# Designing a minibinder against YjbR

The target is the YjbR protein from Micrococcales.

Target sequence: MATLDDVLDLGSSLERSYTAVVRGRLKFRVKQIVYVAFSLDETEMGFGFPKEEREAMVGARPSAFHLPRESDLRFHWIESDLAALDPTEARELVVDAWRMVVPQKVWRAYDLTHPDGPGPPPVSAG

Starting binder sequence: QYDEDKLLNEFIDKFLKDSPEAVKFMKENNLEDYGDAESLFEALKEKFPKEYEKFLKEFLKKQ

Here is the predicted structure of the unmutated complex.
């Protein structure tokens, strides 16, 4: 069962990534692109995901993923219920979304130092 | 006082239709396909604040 706390460190530690709050909602950003966004109650995570693959993802795991609202359908974007995700899985989805919005040289450098991905959440999550 | 989703969608639609400068800005910053509708709206508002304020005035008159 994932929460915001399981992914929060990634929003500021991934290269070129920073966090911002917009109209009460936490965002992870690279330049002007939001690649992760949370609902006001922090139960849902929207994130960058190939629009060509998202219907299949929702079909495979409808308890965890759903299509975004109509205004977001034009974007590479999907929505998830954090409680239906494993914490490590949620972290992997965040890094995948980040890879979509940084140059290849940036995410390849990350992959060289993280051959097993971002790993589990920080131990002090409480 | 006003429907923010309606404002957001109408501003994006008008600006994409009427402004080659907005389309160029979106392409240069990868905002056509990446992010979400709210992030595009905020980016356009930040880049074109006078155009946004003009649109907002007209939008509010119609409410």
């Amino acid at each position: 069962m994932a929460t915001l706390d399981d992914v929060l460190d990634l929003g500021s530690s991934l290269e070129r990534s920073y966090t911002a709050v917009v109209r009460g909602r936490l965002k992870f950003r690279v330049k002007q692109i939001v690649y992760v966004a949370f609902s006001l109650d922090e139960t849902e995570m929207g994130f960058g995901f190939p629009k060509e693959e998202r219907e299949a993802m929702v079909g495979a795991r409808p308890s965890a993923f759903h299509l975004p609202r109509e205004s977001d359908l034009r974007f590479h974007w999907i929505e998830s219920d954090l409680a239906a995700l494993d914490p490590t899985e949620a972290r992997e989805l965040v890094v995948d979304a980040w890879r979509m919005v940084v140059p290849q040289k940036v995410w390849r450098a990350y992959d060289l130092t993280h051959p097993d991905g971002p790993g589990p959440p920080p131990v002090s999550a409480g | 006082q006003y429907d923010e989703d309606k404002l957001l969608n109408e501003f994006i639609d008008k600006f994409l239709k009427d402004s080659p400068e907005a389309v160029k800005f979106m392409k240069e910053n990868n905002l056509e396909d990446y992010g979400d509708a709210e992030s595009l709206f905020e980016a356009l508002k930040e880049k074109f604040p006078k155009e946004y304020e003009k649109f907002l005035k007209e939008f509010l008159k119609k409410q």

All structures and binding changes here are computed predictions, not laboratory measurements.

## The binder's central loop and the helices around it

Would Y34D in the starting binder be a gain or a loss for binding to the target?

Result: A large predicted loss. The binder's loop residue Y34 rests against target I33, H76, M100 and V101. With aspartate there, the binder cannot be placed reliably, probably because a short, charged side chain suits this largely nonpolar patch poorly. The starting design remains the incumbent, the best so far.

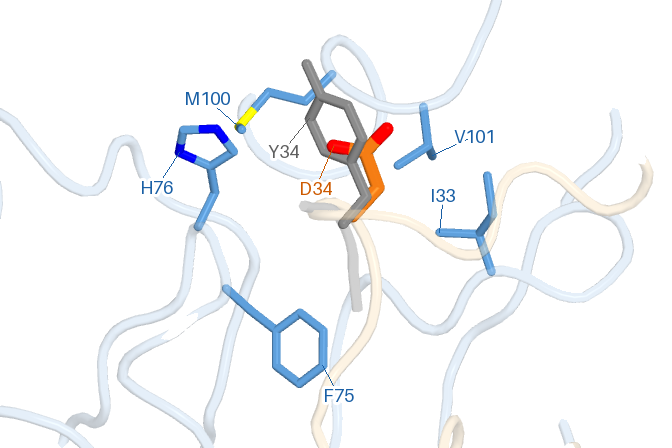
Y34D beside target I33, H76, M100 and V101, with the old side chain gray, the new one orange and target residues blue. In every panel, a dashed line is a polar contact in that particular model; some don't hold up in repeat predictions, and the text doesn't count them.

Does D5W+E38W make the binder–target association less stable?

Result: Yes, the modelled association becomes much less stable. Binder D5, in helix 1, forms a salt bridge with target R69, while E38, in helix 3, pairs with target R23 and K27. Tryptophan cannot replace those charges, which may explain why no dependable binding arrangement emerges.

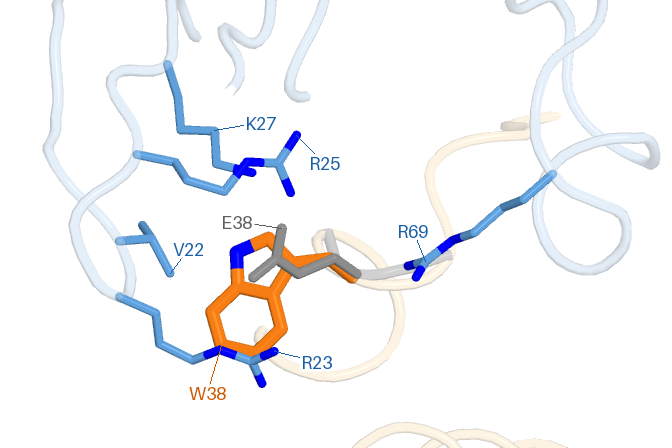
E38W near target R23, R25 and K27, with the mutant laid onto the incumbent's pose.

Does F25A+G35P weaken binding?

Result: Yes, predicted binding falls sharply. Binder F25, in helix 2, grazes target Q32, and G35, in the loop, lightly meets target I33, V34, F75, H76 and W77. The mutant's placement is uncertain. Proline may forbid a backbone shape that glycine allows, although losing the F25 ring could also matter.

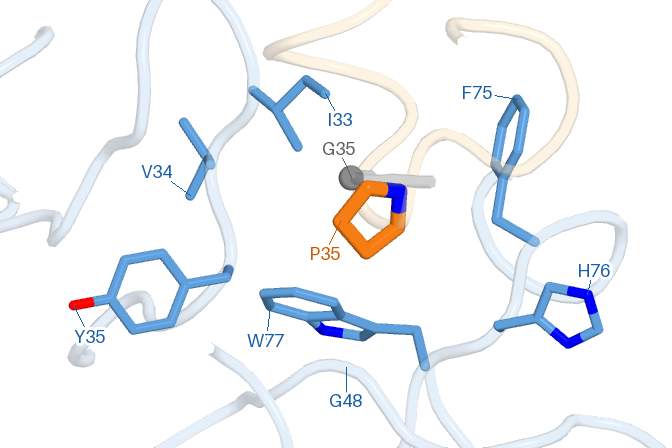
G35P among target I33, V34, F75, H76 and W77.

Verdict on G35M+D36I?

Result: Strongly detrimental in the prediction. Next to the tiny G35, binder D36 lies against target W77 and near the like charge of target D72. Removing that possible repulsion does not rescue this mutant, which finds no convincing fit. Two bulkier nonpolar residues may crowd the loop, but their effects cannot be separated here.

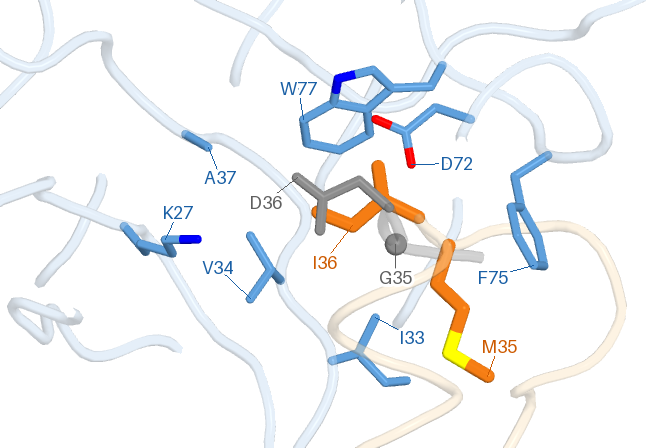
G35M+D36I near target K27, I33, V34, D72, F75 and W77.

Would F15M+N30G be a gain or a loss for binding?

Result: A large predicted gain. Binder position 15, in helix 1, has no consistent target contact with either side chain, and loop position 30 only brushes target I33 before and after, so their own contacts do not explain it.

Elsewhere, binder D36 gains a salt bridge and S39 a hydrogen bond, both to target K27, and binder E38 settles against target R23. Binder D36 is no longer close to target D72, while binder D33 loses its salt bridge to target K51. The pair may subtly adjust how the loop and helix 3 sit. Both mutations carry forward in the new incumbent.

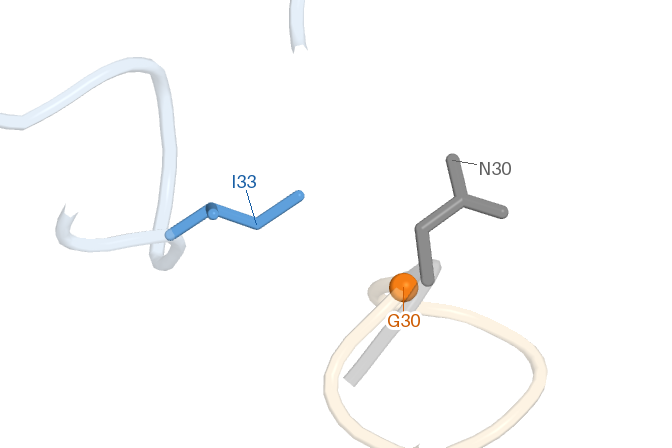
N30G beside target I33.

Does D36S make the association less stable?

Result: Yes, it is predicted to be less stable. Serine keeps the loop's contact with target W77 but gives up the salt bridge to target K27. Neighbors rearrange: binder E42 pairs with K27, binder S39 moves its hydrogen bond to the backbone of target V34, and packing against target R23 is lost. The charge on D36 seems to help organize this network.

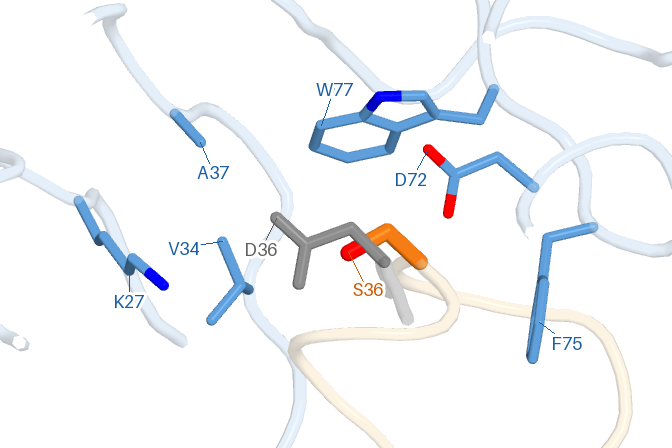
D36S near target K27, V34, D72 and W77.

## Side chains along the binder's helices

Does E42L weaken binding?

Result: Yes, it is expected to. In helix 3, binder E42 lies along target V22 and R23 and forms a salt bridge with the arginine. Leucine only skims V22, and binder E38 also stops packing against R23. Glutamate apparently offers both a useful carbon chain and a matching charge.

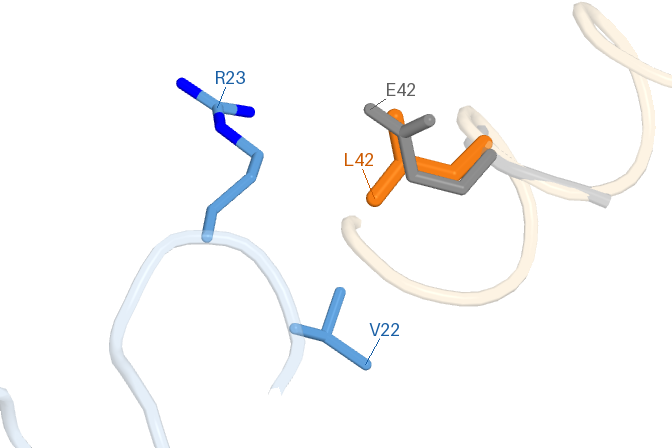
E42L beside target V22 and R23.

Verdict on D5L+E42L?

Result: Highly detrimental to modelled binding. Binder L5 still touches target R69, but the salt bridge is gone, as is the one from position 42 to target R23. Binder S39 also loses its hydrogen bond to target K27. The drop exceeds that of E42L alone, suggesting that the charge on D5 makes its own contribution.

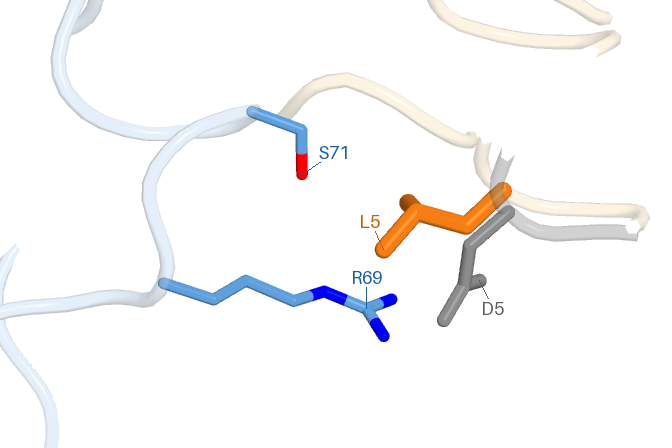
D5L beside target R69 and S71.

Would D5W+F25L be a gain or a loss for binding?

Result: A large computed loss. In the incumbent, binder D5 pairs with target R69 and binder F25 leans on target Q32. The mutant has no trustworthy position on the target. Losing the D5 salt bridge is a plausible cause, shared with the other D5 mutants, though F25L may contribute.

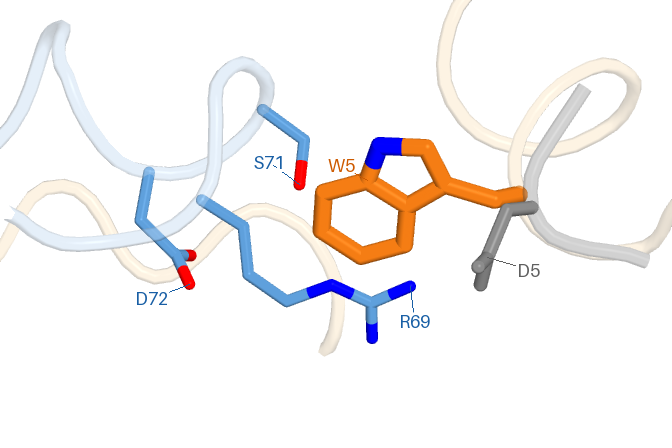
D5W near target R69, S71 and D72, with the mutant laid onto the incumbent's pose.

## The surface around target Q32 and I33

Does Y34P make the association less stable?

Result: Yes, far less stable in the prediction, with no reliable bound arrangement. Proline removes the ring that covers target I33, H76, M100 and V101, and it constrains the loop. Since aspartate also fares badly here, the simplest reading is that the tyrosine's broad contact matters.

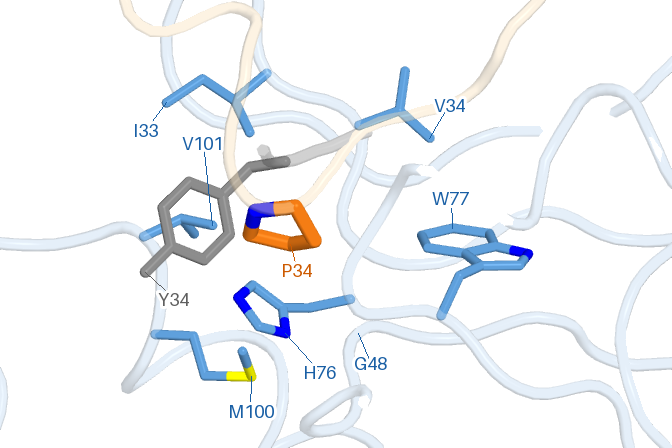
Y34P among target I33, H76, M100 and V101.

Does F25D weaken binding?

Result: Yes, modelled binding weakens. The ring of binder F25 rests on target Q32, whereas aspartate makes no lasting target contact. New hydrogen bonds, from binder N29 to target Q32 and binder D5 to target S71, do not make up the difference. The lost aromatic packing may be responsible.

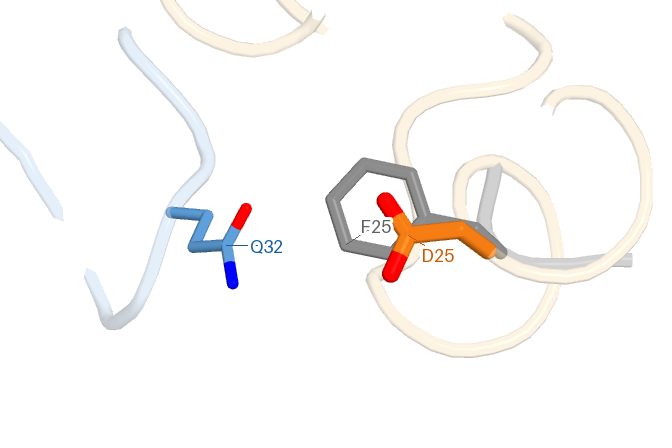
F25D beside target Q32.

Verdict on G35W?

Result: Very detrimental to predicted binding. Where glycine makes only glancing contacts, tryptophan presses against target Q32, I33 and F75. Salt bridges also appear from binder D13 to target R74 and binder D33 to target K51, while binder F25 loses its packing on Q32. The added contacts do not explain the decline, but every replacement tried at G35 is consistent with a loop that needs glycine's small size or flexibility.

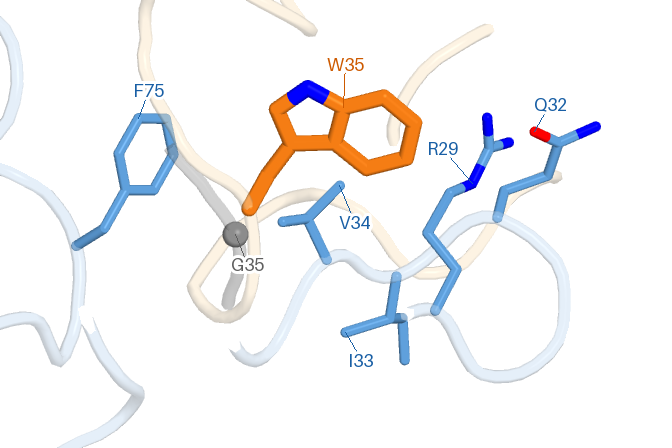
G35W near target Q32, I33, V34 and F75.

Would A43I be a gain or a loss for binding?

Result: A predicted gain. Alanine and isoleucine at this helix 3 position both just graze target Q32. The new contacts arise in helix 1, where binder D5 nestles against target R69 and hydrogen-bonds to the backbone of target E70 and S71. The larger side chain may act indirectly, by adjusting how the binder's helices sit together. A43I joins F15M+N30G in the incumbent.

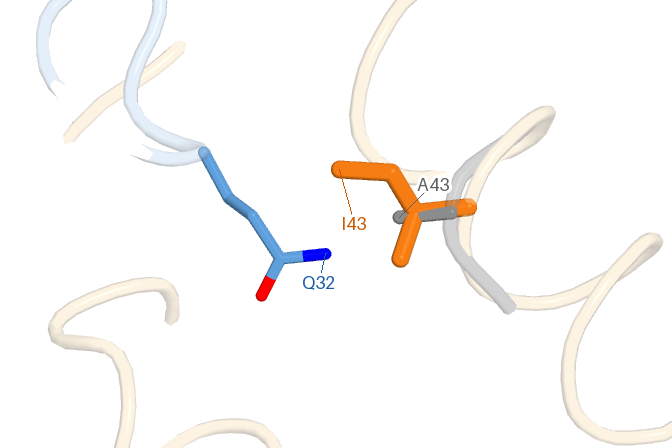
A43I beside target Q32.

## The flanks of the loop and the helical faces

Does F25Q+D36Y make the association less stable?

Result: Yes, the computed association is much less stable. Binder F25 now touches target Q32 only lightly, while binder D36 pairs with target K27 and lies against target W77. The mutant cannot be positioned with confidence. Losing the acid at 36 is a likely factor, as with D36S, but F25Q is not tested alone.

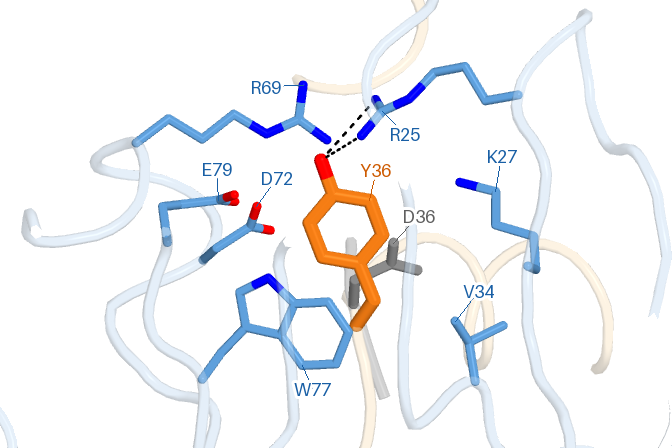
D36Y near target K27, V34, D72 and W77.

Does E4W+D36I weaken binding?

Result: Yes, greatly, according to the prediction. Binder E4, in helix 1, forms a salt bridge with target R23, whereas tryptophan finds no stable partner. Binder I36 contacts target V34, D72 and W77 but cannot pair with target K27, and binder D5 loses its hydrogen bonds to the target backbone. Extra nonpolar contact seems a poor trade for these polar links.

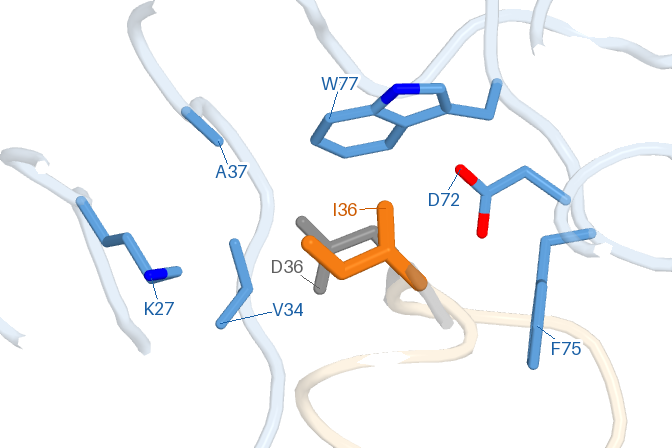
D36I among target K27, V34, D72 and W77.

Verdict on D33V+L40V?

Result: Beneficial for predicted binding. In the binder's loop, V33 keeps the backbone-to-backbone hydrogen bond with target H76 and adds packing against that residue. In helix 3, V40 touches target F75, as leucine does. Binder I12 and L16 gain contact with target F75 and R74 respectively, although binder D36 is again near target D72.

The incumbent's D33 has no salt bridge, so its charge may be cheap to give up, but neither mutation can be credited alone. Both carry forward.

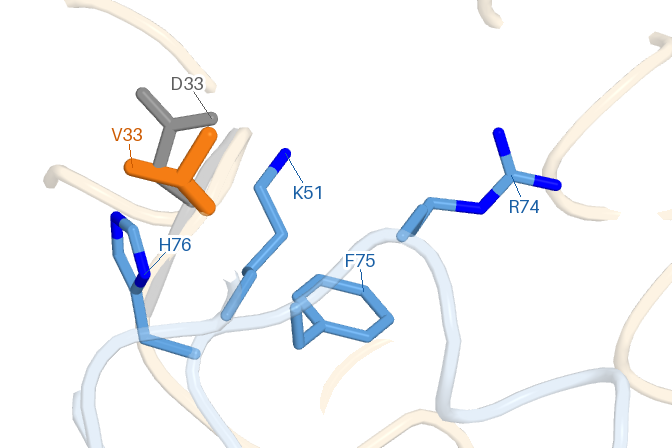
D33V near target K51, R74, F75 and H76.

Would L8A+L31R be a gain or a loss for binding?

Result: A large predicted loss. In helix 1, alanine gives up the faint contact of binder L8 with target R69 and S71. In the loop, binder L31 sits against target I33, whereas arginine instead hydrogen-bonds to the backbone of target M100. The binder shifts, and its D5 loses packing against target R69 and hydrogen bonds to the backbone of target E70 and S71. Either leucine may help hold the binder in register.

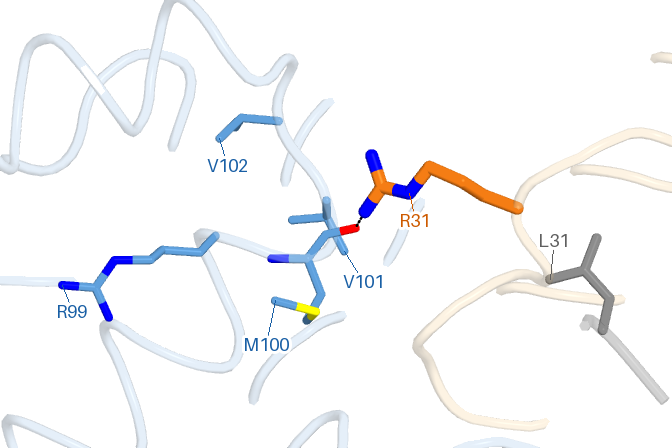
L31R near target R99, M100 and V101, with the old binder laid onto the new pose.

## The whole interface

The best design overall carries F15M+N30G+D33V+L40V+A43I. It ranks far above the start in predicted binding, and its interface is modelled with confidence.

Final binder sequence: QYDEDKLLNEFIDKMLKDSPEAVKFMKENGLEVYGDAESVFEILKEKFPKEYEKFLKEFLKKQ

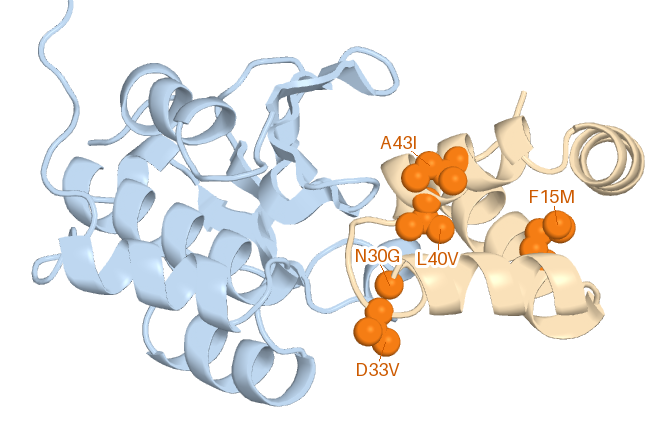
The final complex, with the target pale blue, the binder pale orange and side chains that differ from the start as orange spheres.

What does this target want from a binder?

The predictions favor a close-fitting loop: aromatic Y34 against target I33, H76, M100 and V101, nonpolar L31 beside target I33, glycine at 35, and a backbone hydrogen bond from binder position 33 to target H76.

Around that loop, they favor acidic binder residues facing the target's basic ones: D5 with R69, D36 with K27, E4 and E42 with R23, and E38 with R23, R25 and K27. The evidence is most direct for D36, E42 and D5, since E4 and E38 change only in double mutants.

They also favor F25 and I43 near target Q32, and the pairs F15M+N30G and D33V+L40V, with nonpolar binder I12, A37 and V40 covering target F75. They argue against removing the Y34 ring, enlarging G35, placing proline at either position, or trading salt-bridging acids for nonpolar bulk, even where that adds contact.